Target, an HPt domain-containing protein from Candidatus Roizmanbacteria: MTFDIKEYKQSYLDSARLLVNKMKKILLLGPSIEEIKTFHRLAHSLKSQALVMGFQYIGLTGRALEAIFKELLDKKGIIKIDAENIDIYKKALKSVENSLDKIEKNDEEADLTETIKELEEIAGVPVLSLLKLKV

Starting antibody Fv: VH: QVQLVQSGAEVAKPGTSVKLSCKASGYTSTRGRMQWVKQRPGQGLEWIGTIKQKNGDAGYAQKFQGKATLTADKSSKTVYMHLSSLASEDSAVYYCARLEFLGNKEIDYWGQGTSVTVSS VL: DIVMTQSHLSMSTSLGDPVSITCKASQDTDGILAWYQQKPGQSPRRLIYSAANRDIGVPDRFTGSGAGTDFTFTISSVQAEDLAVYYCQQYGWKPWTFGGGTKLEIK

The site comprised helical target residues K47, R63–E71, E120–I122 and L128–L130, together with loop residues around I78 and G124–P126. The light chain (LC) faced mainly R63–E71, the heavy chain (HC) lay against I78 and E120–S129, and both reached P126. Residues are numbered sequentially along each chain, and those without an HC or LC prefix belong to the target. All structures and outcomes came from prediction, and binding was never measured.

Design 1, LC W93V, ranked worse than the starting Fv, which remained the incumbent. The CDR-L3 tryptophan had lain across R63, E66, A67 and K70, whereas valine only grazed K70, and the neighboring LC G92 lost its backbone hydrogen bond to R63. A broad ring can cover alanine and the aliphatic stems of charged residues, and valine was probably too small to do so.

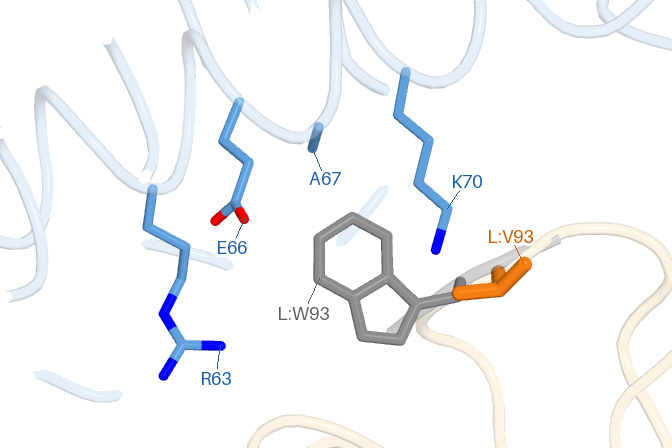
LC W93V beside target R63, E66, A67 and K70, with the old side chain gray, the new one orange and target residues blue. These views use one predicted model apiece and draw its polar contacts as dashes; the text goes by what most predictions agree on, which may be fewer bonds.

Design 2 combined HC G103F and E106I in CDR-H3 and scored far below the incumbent. The glycine had sat at the edge of K117 and L128, while the glutamate had rested on P126 and hydrogen-bonded to S129. The model could not place the variant reliably. Crowding by phenylalanine and loss of the polar contact were both possible causes.

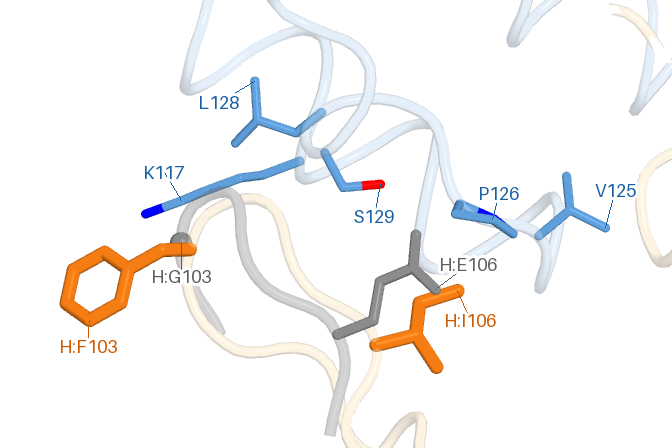
HC G103F and E106I laid onto the incumbent's pose, with target K117, V125, P126, L128 and S129.

Design 3 carried HC L99Q, HC F101M and LC Y49E and was far less likely to bind, by the model. HC F101 had covered E120 and G124–P126, while HC L99 and LC Y49 only brushed P126 and S129, respectively. No dependable pose emerged. Exchanging a flat ring for flexible methionine may have loosened the packing, although the other mutations could have contributed.

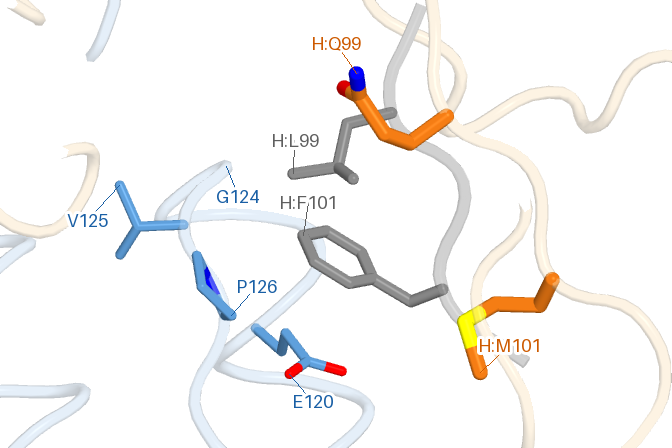
HC F101M and L99Q laid onto the incumbent's pose, with target E120, G124, V125 and P126.

With LC D30W and G92D, design 4 had much weaker predicted binding, and its placement was uncertain. The CDR-L1 aspartate had formed salt bridges with K47 and R63, despite lying near E66. Tryptophan could not supply that charge, and the new aspartate at LC 92 apparently did not compensate.

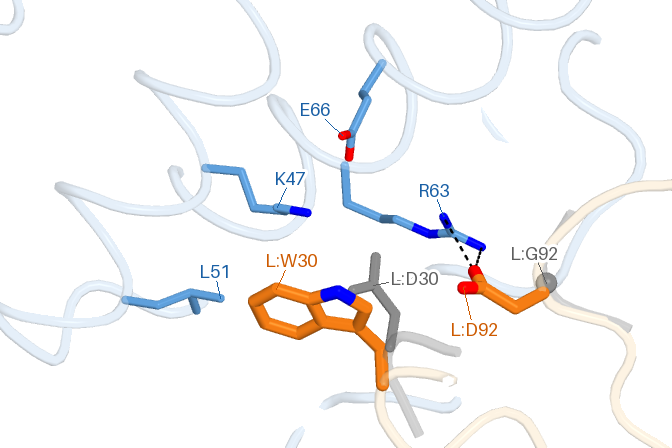
LC D30W and G92D with target K47, L51, R63 and E66.

Design 5, HC I51K, ranked about level with the incumbent and was not retained. This CDR-H2 isoleucine had scarcely reached I78, and lysine found no stable partner. Contacts shifted elsewhere, including a new salt bridge from HC R31 to E120, but the position itself seemed to contribute little.

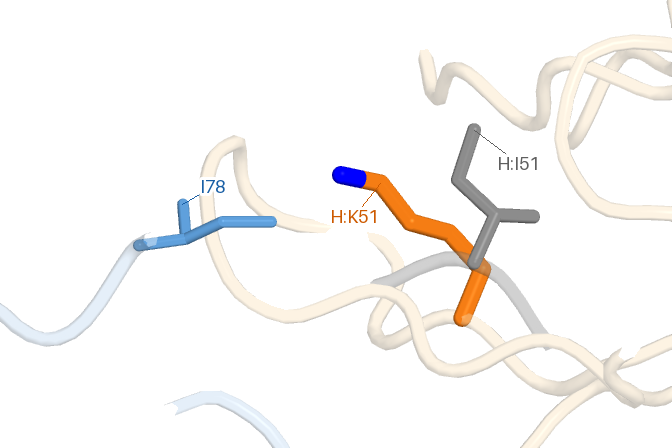
HC I51K near target I78.

Design 6 introduced LC I32F, S50G and G92S and left predicted binding essentially unchanged, so the incumbent stayed. At LC 32, isoleucine had contacted P126 and L130; phenylalanine met R63, V125, V127 and L130. LC S50G removed a hydrogen bond to S129, which gained LC N53 and Y91 as partners instead. LC S92 kept the backbone bond to R63 and added another hydrogen bond to it, while HC F101 lost contact with G124 and V125. These gains and losses may have canceled.

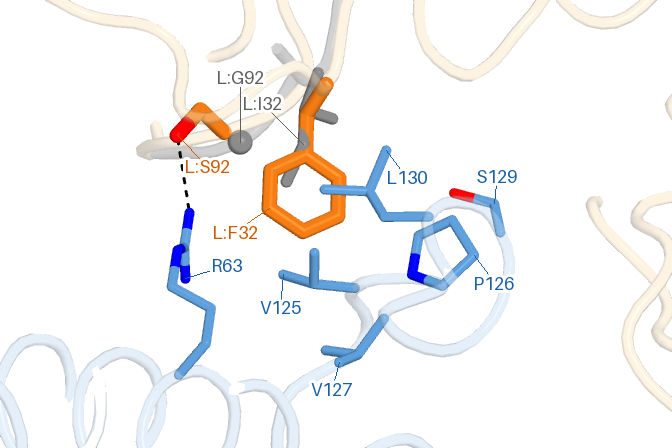
LC I32F and G92S with target R63, V125, P126, V127, S129 and L130.

Design 7, HC D57G, scored on a par with the incumbent and was set aside. The CDR-H2 aspartate had leaned on I78, and glycine made no lasting contact. A carboxylate is a poor match for isoleucine, so little was presumably given up.

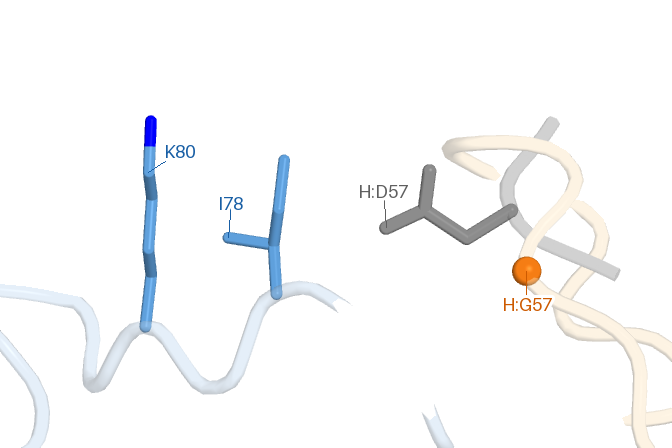
HC D57G near target I78 and K80.

LC G92M and W96F made design 8 rank far worse, with no reliable pose. The glycine had bound R63 through its backbone, and the tryptophan had lightly touched G124 and V125. Methionine may have crowded the approach to R63, or the smaller ring may have supported CDR-L3 less well.

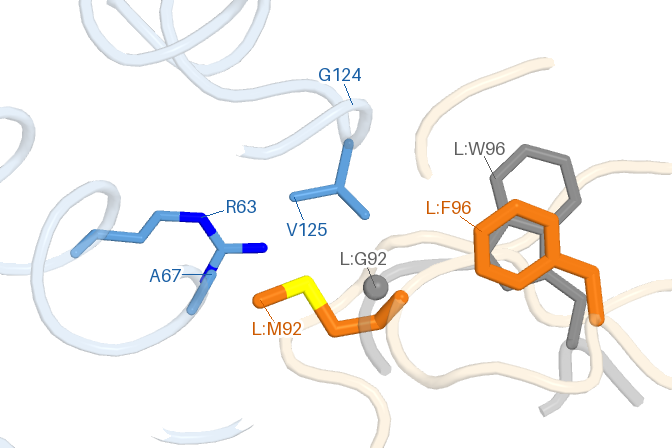
LC G92M and W96F with target R63, A67, G124 and V125.

Design 9, pairing HC E106N with LC G92E, was much less likely to bind, by the model, which settled on no clear arrangement. The mutations altered the HC contact with P126 and S129 and the LC backbone contact with R63. An acid beside R63 might seem complementary, but as in design 4, any attraction was evidently outweighed by its bulk or by the accompanying mutation.

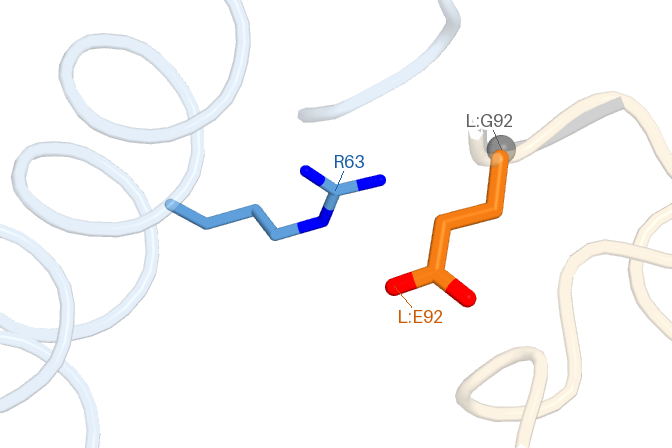
LC G92E beside target R63.

Design 10 contained HC F101G, LC I32M and LC Y91N and scored far below the incumbent. All three original side chains had pressed against P126, and the variant could not be docked with confidence. Aromatic rings pack well on proline, so removing two together plausibly dismantled its enclosure.

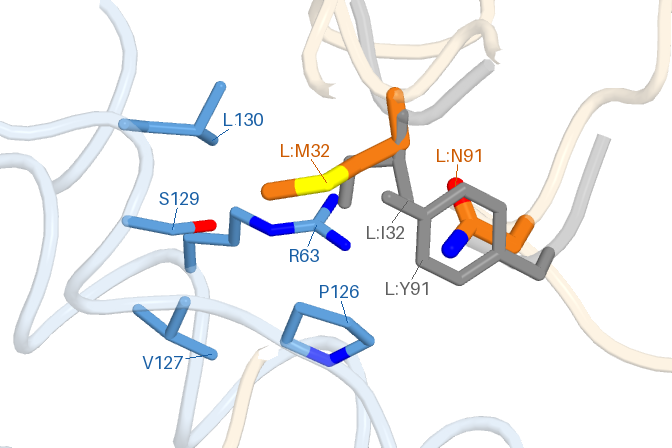
LC I32M and Y91N with target R63, P126, V127, S129 and L130.

Design 11, LC K94W, had stronger predicted binding and became the incumbent. The CDR-L3 lysine had formed a salt bridge with E71; tryptophan instead spread over E71, D74, K76 and G77. HC R33 took up the pairing with E71 and hydrogen-bonded to the A123 backbone. Those HC R33 contacts had also appeared in design 7 without benefit, which pointed to the wider aromatic packing as the likelier source of the gain.

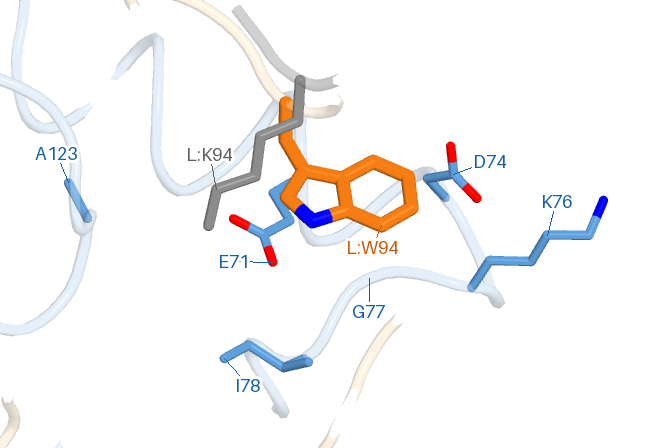
LC K94W with target E71, D74, K76, G77, I78 and A123.

Design 12 added HC D57V, HC F101H and LC W93M and ranked far worse than the new incumbent, without a trustworthy pose. HC D57 had been only marginally in contact with I78. The other mutations put a more polar ring against G124–P126 and removed the indole from R63–K70, and were the more probable causes.

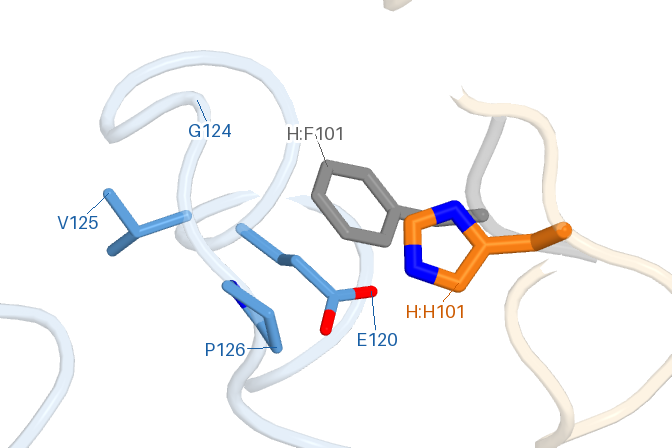
HC F101H laid onto the incumbent's pose, with target E120, G124, V125 and P126.

Design 13, with HC E100D and N104F in CDR-H3, scored above the incumbent and replaced it. Neither acid at HC 100 engaged the target steadily. At HC 104, asparagine had contacted L128, and phenylalanine reached both L128 and L131. A nonpolar ring suits these leucines better than an amide and may explain the improvement, although it was not tested alone.

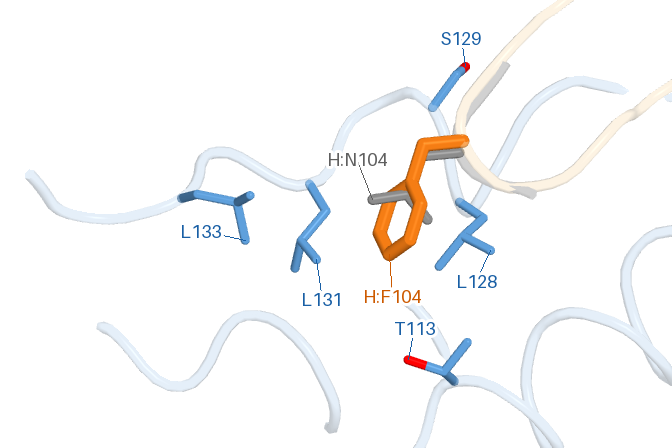
HC N104F with target T113, L128, S129, L131 and L133.

Design 14 brought in HC K105E, HC D108I and LC Y49R, ranked better, and was carried forward. None of these positions had a persistent target contact in the incumbent. Afterward, HC E105 just reached S129, while HC E106 lost its hydrogen bond to that serine. The contacts did not account for the gain.

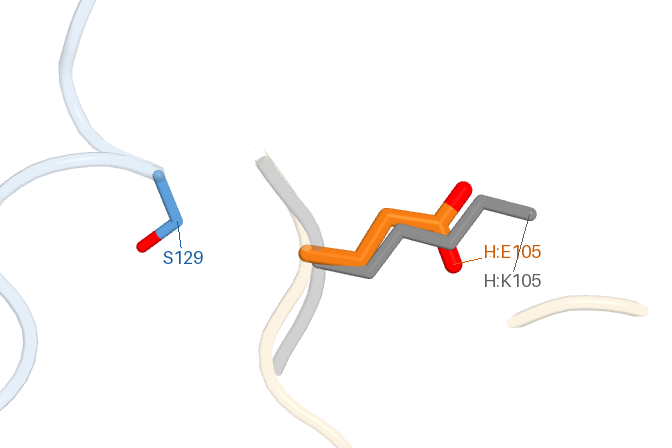
HC K105E near target S129.

Design 15 combined HC D57E, LC Y91M and LC G92K, gave far weaker predicted binding, and was discarded. HC D57 had by then formed a salt bridge with K80; in the variant's shifted pose, glutamate instead lay near the like-charged E71. LC M91 still contacted P126. LC K92 kept the backbone bond to R63 but brought positive charge close to K47. HC R33 and T50 also lost their packing on I78. Either repulsion could have helped displace the Fv.

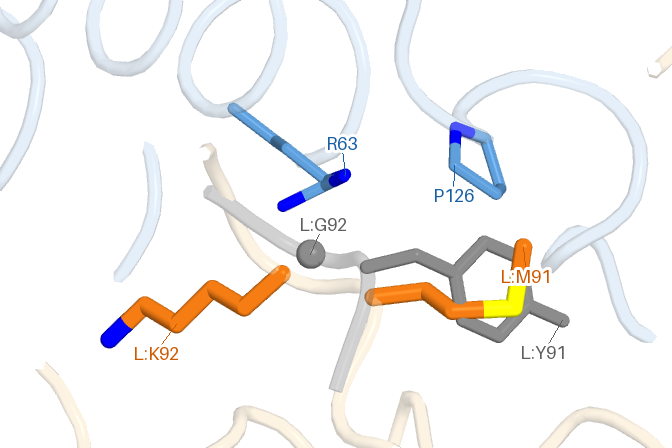
LC Y91M and G92K with target R63 and P126.

Design 14 was the best overall, ranking far better than the start with a confidently predicted interface. It carried HC E100D, N104F, K105E and D108I, and LC Y49R and K94W.

Its sequence: VH: QVQLVQSGAEVAKPGTSVKLSCKASGYTSTRGRMQWVKQRPGQGLEWIGTIKQKNGDAGYAQKFQGKATLTADKSSKTVYMHLSSLASEDSAVYYCARLDFLGFEEIIYWGQGTSVTVSS VL: DIVMTQSHLSMSTSLGDPVSITCKASQDTDGILAWYQQKPGQSPRRLIRSAANRDIGVPDRFTGSGAGTDFTFTISSVQAEDLAVYYCQQYGWWPWTFGGGTKLEIK

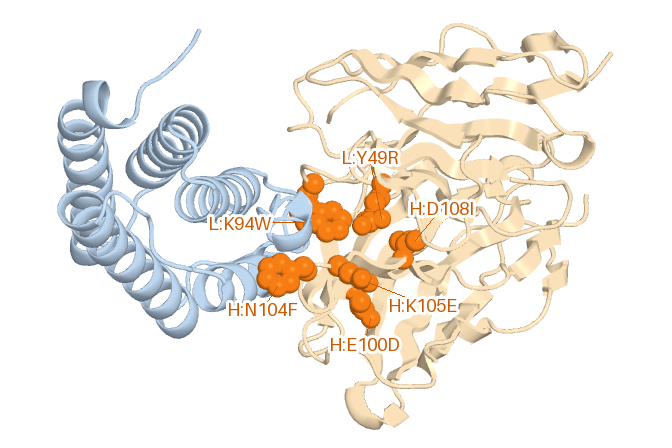
The final complex, with the target pale blue, the Fv pale orange and side chains that differ from the start as orange spheres.

The predictions favored broad aromatic side chains on this target: tryptophan at LC 93 over E66, A67 and K70, tryptophan at LC 94 against E71, and phenylalanine at HC 104 on T113, L128 and L131. Only the tryptophans were supported by single mutations. P126 was enclosed by aromatic HC F101 and LC Y91, aliphatic HC L99 and LC I32, and HC E106. Charged partners completed the modeled interface, with LC D30 facing K47 and R63, and HC R33 binding E71 and the I122–A123 backbone. HC D57 paired with K80, although glycine had been tolerated there earlier.

The predictions also favored glycine or serine at LC 92, where the backbone bound R63. Every design with a larger residue there, or without phenylalanine at HC 101, ranked far worse, though always alongside other mutations. By the model, the changes to avoid were bulk at LC 92, loss of the rings at LC 93 or around P126, and, more tentatively, removal of the LC 30 acid or placement of like charges near K47 and E71.